Designing a minibinder for a Nostocaceae response regulator

The target is a response regulator from Nostocaceae, or possibly one domain of it: MVDTRIFIVEDEILVAREIEGHLHSLGYHVVGIAASGETALEQIAELQPNLVLVDIVLKGEQDGIAVAQQVRDRFDIPVVYLTAYVDAPTLERAKRTYPFGYILKPGLFHSKKLLKCV

The starting binder has 88 residues in four helices: QNSNRKEIMFAAYPIDMLMFAEYEGEDKEEALEMIKEAMEGGPESMLELYKKMLEMMEEEVDEDDEQEQILLEMFKDTLENFEEAASQ

Folding the sequences together gives this model.
Amino acid sequence: MVDTRIFIVEDEILVAREIEGHLHSLGYHVVGIAASGETALEQIAELQPNLVLVDIVLKGEQDGIAVAQQVRDRFDIPVVYLTAYVDAPTLERAKRTYPFGYILKPGLFHSKKLLKCV
Amino acid sequence: QNSNRKEIMFAAYPIDMLMFAEYEGEDKEEALEMIKEAMEGGPESMLELYKKMLEMMEEEVDEDDEQEQILLEMFKDTLENFEEAASQ
């Protein structure tokens, strides 16, 4: 089986750590976490992960979609977006980077099912 | 080469399904076991489980809520890309 080494780009550290915890439960390896696009690109070049999770909405000069494009263009590493609610133009921008998929950030999806909690 | 990339490509599904199960208040141990079994079954097993997740989402999202419909479109688009990859 392929050894999946994952890098996370997310500016909310608690969100990033929660996602990391889920990945560990599934048997994956998180090789790094960065809170900004520039730091992420530097560390990705050094660590050479084989999958990158990127928050669509990042603080700083580069948004998550711009970061994802560079990850694909510079390193040929697949990207999955960490997503919240976005508008249609943002979705169209994201689609043009040909991501592997989208992951819901904690606390965003449909609250109806939360009533099932014990 | 392409099959290796395909396996990496399918790494995203387990994460998303586990997050969805946790968000829905499902038994984490049961969800994790189901997801891990699908992972061992390969891309077709993963696609089947992901489709079941999408069916649940589709039944629960508000047809009149633009934001929920955009999210559903994101996951349907992801599935279409992975179905194409799995068929190669």
């Amino acid at each position: 089986m392929v050894d999946t080494r994952i890098f996370i780009v997310e500016d909310e550290i608690l969100v990033a750590r929660e996602i990391e915890g889920h990945l560990h439960s599934l048997g994956y390896h998180v090789v790094g976490i960065a809170a900004s696009g520039e730091t992420a690109l530097e560390q990705i070049a050094e660590l050479q992960p084989n999958l990158v999770l990127v928050d669509i909405v990042l603080k700083g000069e580069q948004d998550g979609i711009a970061v994802a494009q560079q990850v694909r263009d510079r390193f040929d590493i697949p990207v999955v977006y960490l997503t919240a609610y976005v508008d249609a133009p943002t979705l169209e921008r994201a689609k043009r980077t040909y991501p592997f998929g989208y992951i819901l950030k904690p606390g965003l999806f449909h609250s109806k099912k939360l009533l099932k909690c014990v | 080469q392409n099959s290796n990339r395909k396996e990496i490509m399918f790494a995203a599904y387990p994460i998303d399904m586990l997050m969805f199960a946790e968000y829905e208040g499902e038994d984490k141990e049961e969800a994790l076991e189901m997801i891990k079994e699908a992972m061992e079954g390969g891309p077709e097993s993963m696609l089947e489980l992901y489709k079941k997740m999408l069916e649940m989402m589709e039944e629960e999202v508000d047809e009149d809520d633009e934001q929920e419909q955009i999210l559903l479109e994101m996951f349907k688009d992801t599935l279409e890309n992975f179905e194409e990859a799995a068929s190669q």

The site is largely hydrophobic. Binder helix 1 lies across target H22, L26 and Y28, the strand residues I103 and L104, and the loop holding P106 and F109. Helix 4 covers target Y85, L91 and Y102. Nothing here comes from an experiment: structures and effects on binding are all computed. Each mutant is made from the best design so far, called the parent.

1. The first mutant combines I15N and K36R. Binder I15, in helix 1, rests on target L23, L26 and I103, while K36, in helix 2, touches target L26 and hydrogen-bonds to the S25 backbone. After these changes, predicted affinity is about level with the parent's, and neither is kept. N15 retains only target I103, and R36 only the hydrogen bond. New packing elsewhere may offset the losses.

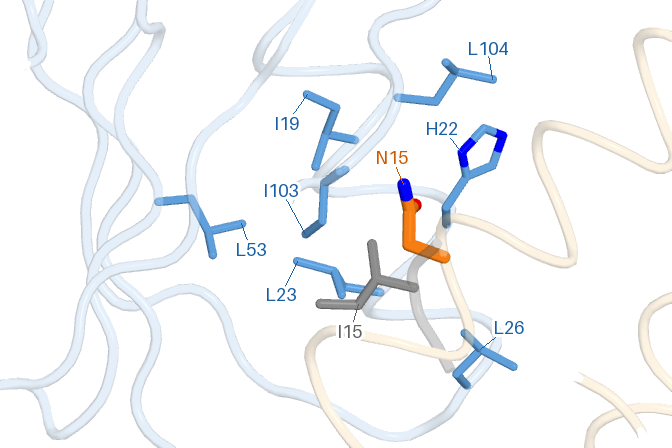
I15N near target L23, L26 and I103, with the old side chain gray, the new one orange and target residues blue. Each close-up shows one of several predicted models, with close polar atoms joined by dashes; only those that persist from model to model count as bonds in the text.

2. M9A and M19L both alter helix 1, where M9 touches target F100 and M19 spans target H22, L104, K105 and P106. The modelled complex holds about as tightly as the parent's, so the parent stays. A9 still reaches target F100 and L19 keeps target H22 and P106, which may be enough.

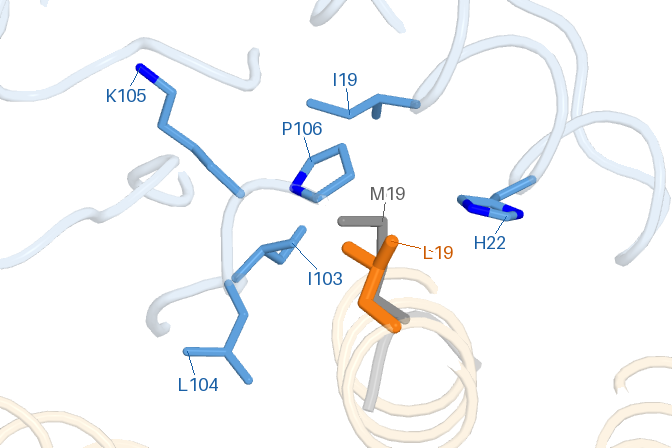
M19L beside target H22, L104, K105 and P106.

3. Y23D replaces a helix 1 ring lying against target F109, and E68R replaces a helix 4 residue that grazes target Y85. The pair seems inconsequential for predicted binding and is set aside. D23 hydrogen-bonds to the backbone of target G107, L108 and F109, while R68 leans on target Y85 and F109. These added contacts do not explain the tie.

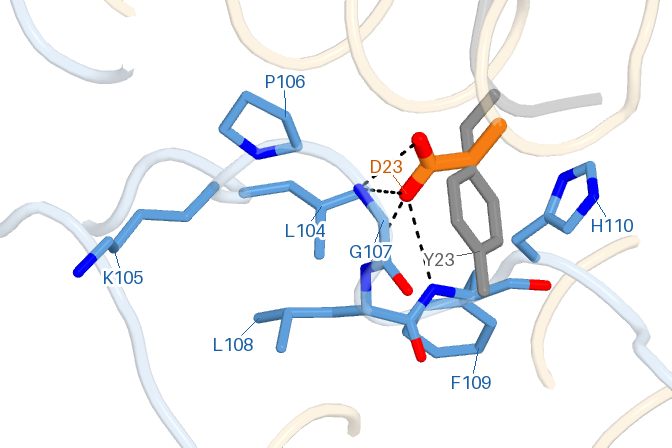
Y23D at the target loop containing G107, L108 and F109.

4. Y23D returns with M19I, replacing the tyrosine on target F109 and the methionine across target H22 and L104 to P106. In the model, this appears to boost binding, and the mutant becomes the parent. Binder I19 holds target H22, L104 and P106, and D23 bonds to the backbone of target G107 and F109. Aspartate suits a loop's exposed NH groups. The difference from mutant 3 could lie in the isoleucine or in keeping binder E68, which now forms a salt bridge with target K112.

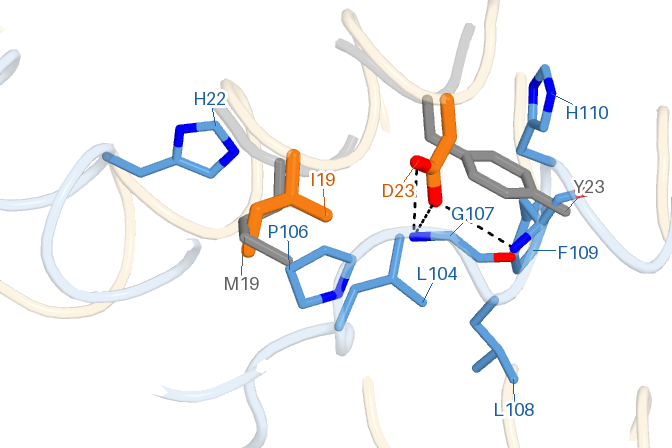
Y23D and M19I with target H22, L104, P106, G107 and F109.

5. P14F changes a helix 1 proline on target L26, and M74Q a helix 4 methionine among target T83, V86, L91 and Y102. The predicted effect on binding is negative, and both are dropped. F14 finds no lasting contact, while Q74 hydrogen-bonds to target T83 but loses V86. One bond may not repay putting a polar group in a greasy pocket.

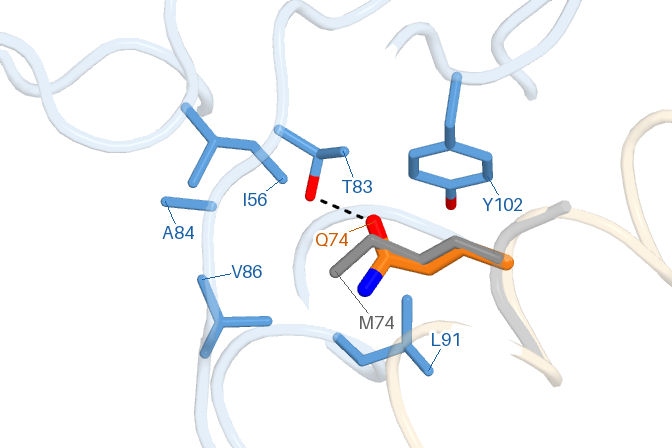
M74Q among target T83, V86, L91 and Y102.

6. Next come M9L and A21S in helix 1. M9 touches target F100, and A21 has no stable target partner. After these changes, the binder is expected to lose affinity, so the parent stands. Contacts at both positions are unchanged and do not explain the result, though binder I15 slips off target I19 and H22.

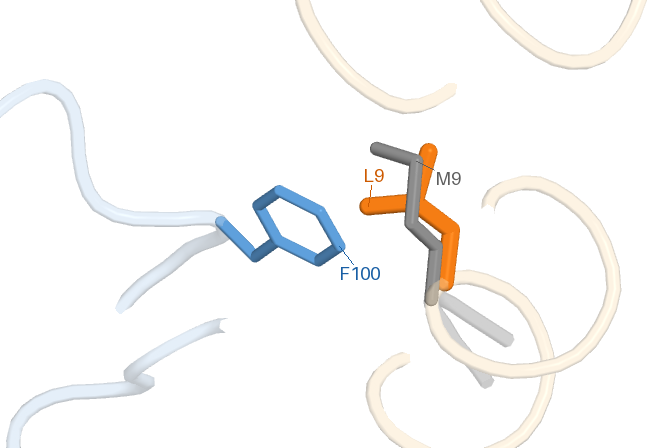
M9L next to target F100.

7. E7K reverses a helix 1 charge beside target V2, and M57Q changes a helix 3 residue on target F109. The complex is predicted to be less tight than the parent's, and neither change stays. K7 only brushes target T4. Q57 still meets target F109, but binder D23 loses its bond to that residue's backbone. Weaker anchoring at either spot could be responsible.

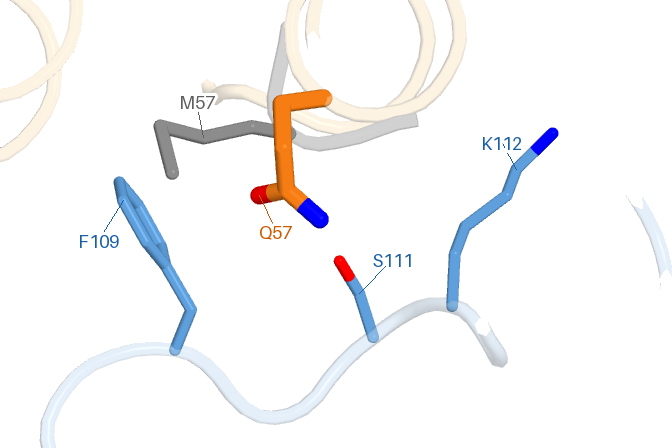
M57Q near target F109, S111 and K112.

8. A11K and D16Y enlarge two helix 1 residues. A11 sits on target Y28, while D16 touches target I103 and hydrogen-bonds to the L104 backbone. The pair seems unfavorable to computed binding and is discarded. K11 reaches target V2 and bonds to Y28 through its own backbone. Y16 spreads over target V80 and G101 to I103 without the old hydrogen bond. The binder shifts, perhaps to accommodate the bulk.

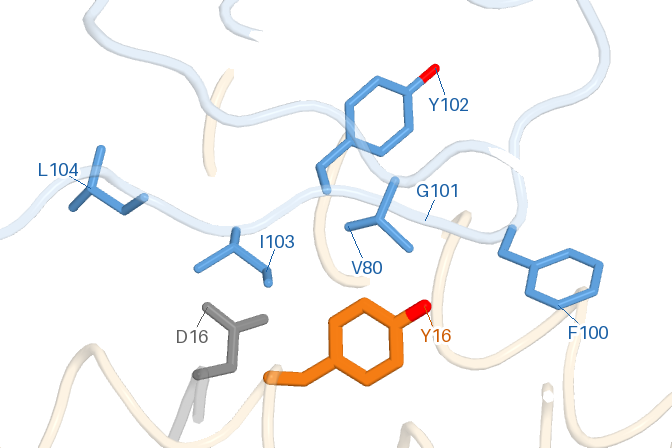
D16Y with target V80, G101, Y102, I103 and L104.

9. E60D shortens a helix 3 residue that skims target F109 and K116. N81V replaces a helix 4 asparagine bonded to the backbone of target P99 and F100. By the model's estimate, the pair appears neutral, and the parent remains. D60 grazes target K113, and V81 rests on target F100, so packing may compensate for the lost bonds.

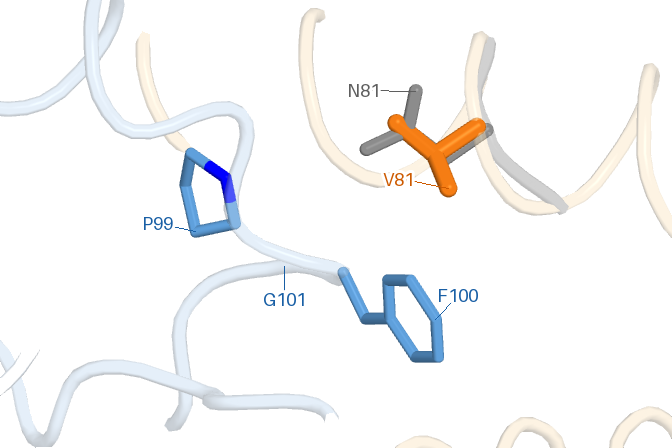
N81V beside target P99, F100 and G101.

10. D23E lengthens the aspartate bonded to target G107 and F109, and I35K charges a helix 2 residue lightly touching target L26. The predicted effect is strongly negative, and both are rejected. Neither new residue keeps a steady contact, the binder moves, and its D16 loses the bond to target L104. The loop may require aspartate's shorter reach, though the lysine could also disturb the binder's fold.

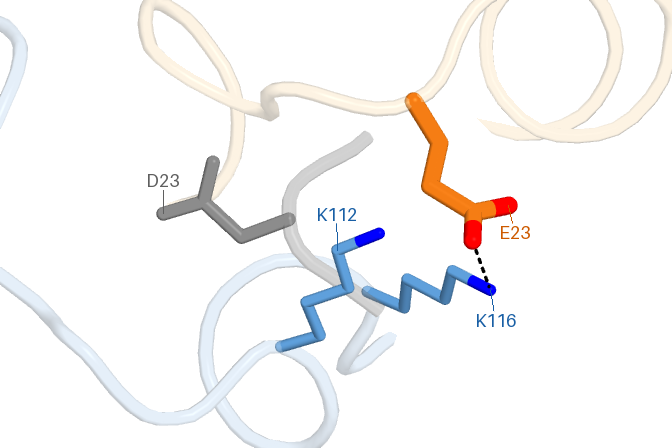
D23E near target K112 and K116, with the old binder overlaid on the new pose.

11. F20Y adds a hydroxyl to the helix 1 ring on target L104 and F109, and M74E revisits the pocket of target T83, V86, L91 and Y102. After these changes, predicted affinity falls, so the parent stays. Y20 keeps both partners. E74, like the earlier glutamine, bonds to target T83 and loses V86, again suggesting that the pocket prefers a nonpolar occupant.

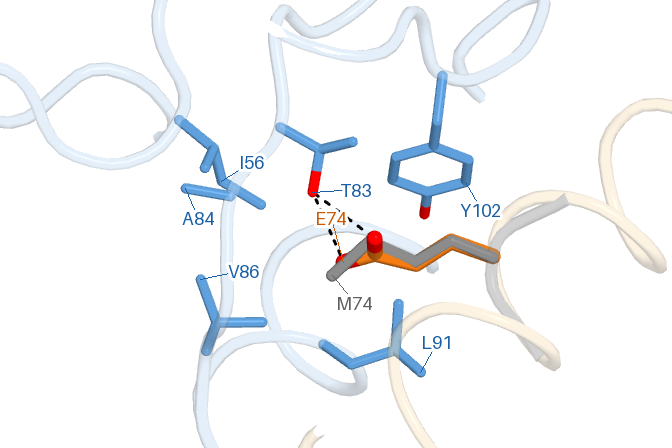
M74E among target T83, V86, L91 and Y102.

12. Y50D changes a helix 3 residue just reaching target Y102, and E68I replaces the glutamate that touches target Y85 and pairs with K112. The modelled complex is less tight than the parent's and is not pursued. D50 has no stable contact, I68 keeps only target Y85, and the binder repositions. Losing the salt bridge or the tyrosine's bulk could each contribute.

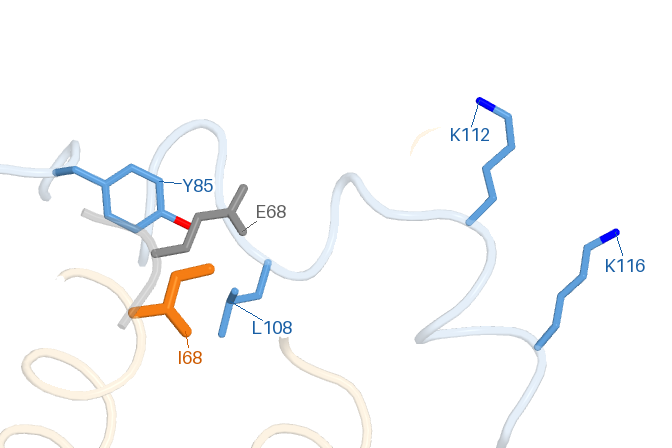
E68I near target Y85, L108 and K112.

13. E24Q and E60Q neutralize glutamates in helices 1 and 3. Both skim target F109, with E24 also near target K113 and E60 near target K116. The pair seems favorable to predicted binding and is carried forward. Q24 bonds to the target F109 backbone and touches S111. Q60 settles on target F109, and its backbone bonds to target K112. Neutral amides probably sit more easily than charges around this aromatic ring.

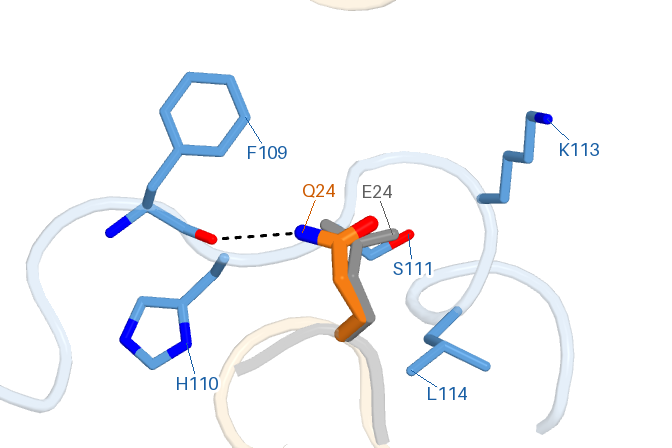
E24Q beside target F109, S111 and K113.

14. D16Q alters the aspartate bonded to target L104, and L71N replaces a helix 4 leucine against target Y85, L108 and F109. In the calculation, this appears to compromise binding, and neither is retained. Q16 preserves the hydrogen bond, but N71 trades the leucine's partners for target L104, which binder I19 and F20 no longer touch. Poorer hydrophobic packing is a likely cost.

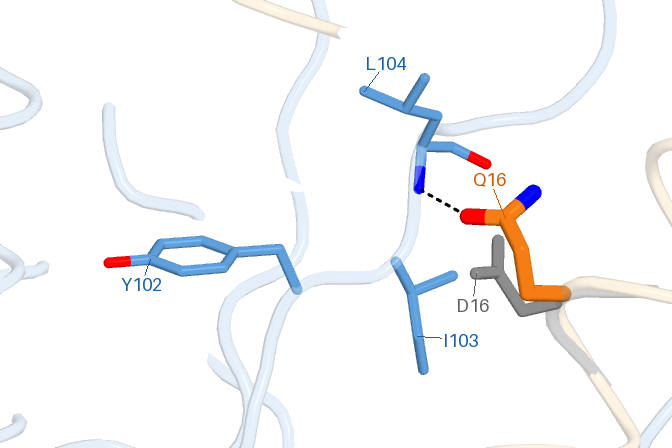
D16Q along target Y102, I103 and L104.

15. N4R and I15L fall in helix 1, where N4 touches target V2 and I15 nestles among target I19, H22, L23 and I103. The computed effect on binding is positive, making this the parent. R4 just reaches target D76, and L15 keeps the same neighbors. The contacts give no clear cause, though leucine may fit better or arginine may feel the nearby negative charge.

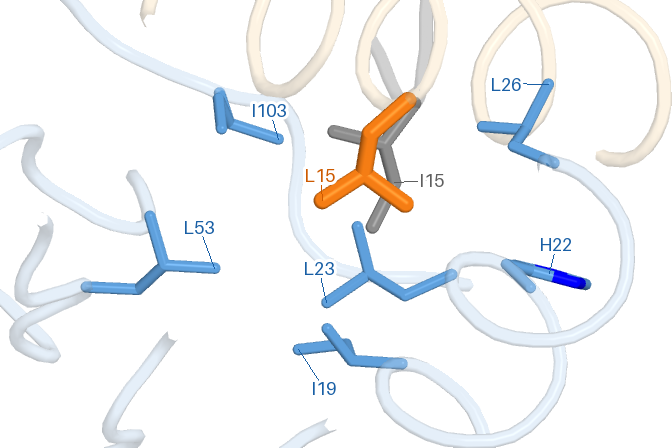
I15L among target I19, H22, L23 and I103.

16. I19M and E22K also sit in helix 1. Binder I19 covers target H22, L104 and P106, while E22 bonds to target H22 close to the like-charged E18. After these changes, the binder shows a predicted loss in affinity, and both are dropped. M19 adds target I19, and K22 gains a salt bridge to target E18 but gives up the hydrogen bond. Binder F20, D23 and Q24 each lose a contact with target L108 or F109, which may outweigh the gains.

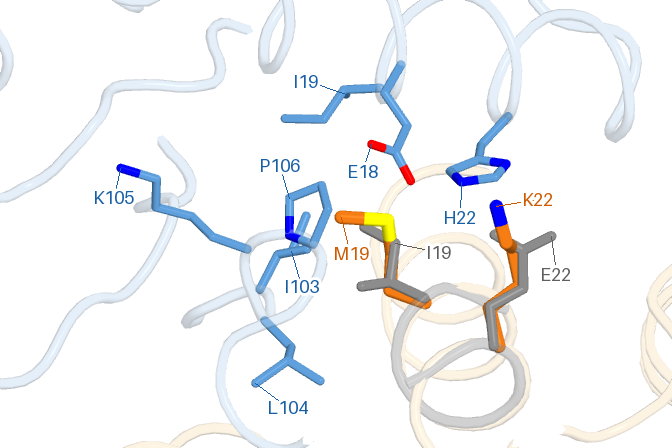
I19M and E22K with target E18, I19, H22, L104 and P106.

17. E7N and A12T change helix 1 residues that respectively graze target V2 and rest on target V80. According to the model, the pair appears to boost binding, so it joins the parent. N7 now sits against target V2, T12 meets target I103, and binder F82 picks up target F100. A snugger fit is plausible, though neither change is tested alone.

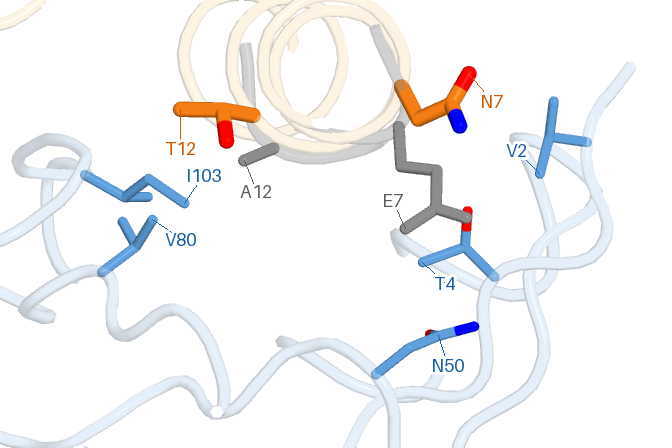
A12T and E7N near target V2, V80 and I103.

18. N7E reverts the asparagine on target V2, and F20I removes the ring touching target L104 and F109. The complex is predicted to be far less tight, and the parent is kept. E7 only brushes target T4. I20 holds target L104 but loses F109, as do binder Q60 and V61. Earlier parents tolerated E7, so the missing ring is a likely contributor, though its effect is not isolated.

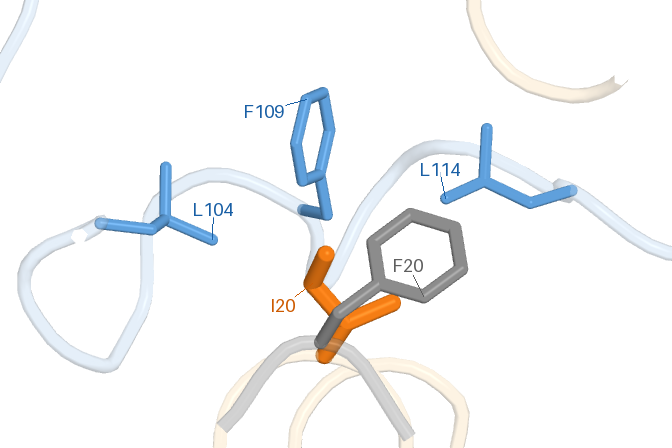
F20I beside target L104, F109 and L114.

The best design is mutant 17, carrying N4R, E7N, A12T, I15L, M19I, Y23D, E24Q and E60Q. It is predicted to bind far better than the start, with a confidently modelled interface: QNSRRKNIMFATYPLDMLIFAEDQGEDKEEALEMIKEAMEGGPESMLELYKKMLEMMEEQVDEDDEQEQILLEMFKDTLENFEEAASQ

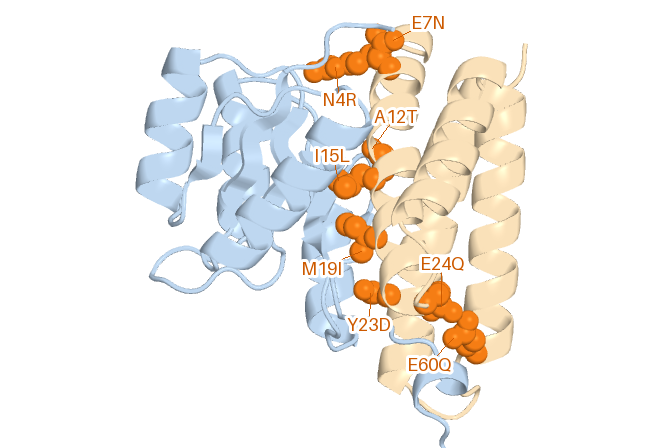
The final complex, with the target pale blue, the binder pale orange and side chains that differ from the start as orange spheres.

What does this target want? Changes came in pairs, so preferences at single positions are inferences. The predictions favor a hydrophobic face on binder helix 1, with leucine at 15, isoleucine at 19 and an aromatic ring at 20 spanning target L104 and F109. Further back, binder N7 and T12 fit against target V2 and I103. On helix 4, they favor nonpolar L71 and M74, with E68 placed to pair with target K112.

Around that core, the predictions favor aspartates at binder 16 and 23 that bond to the target backbone, and neutral glutamines at 24 and 60 beside target F109. They argue against polar residues at binder 57, 71 and 74, bulky ones at 11, 14 and 16, a longer acid at 23, and gaining a salt bridge at the expense of the hold on the target's F109 loop.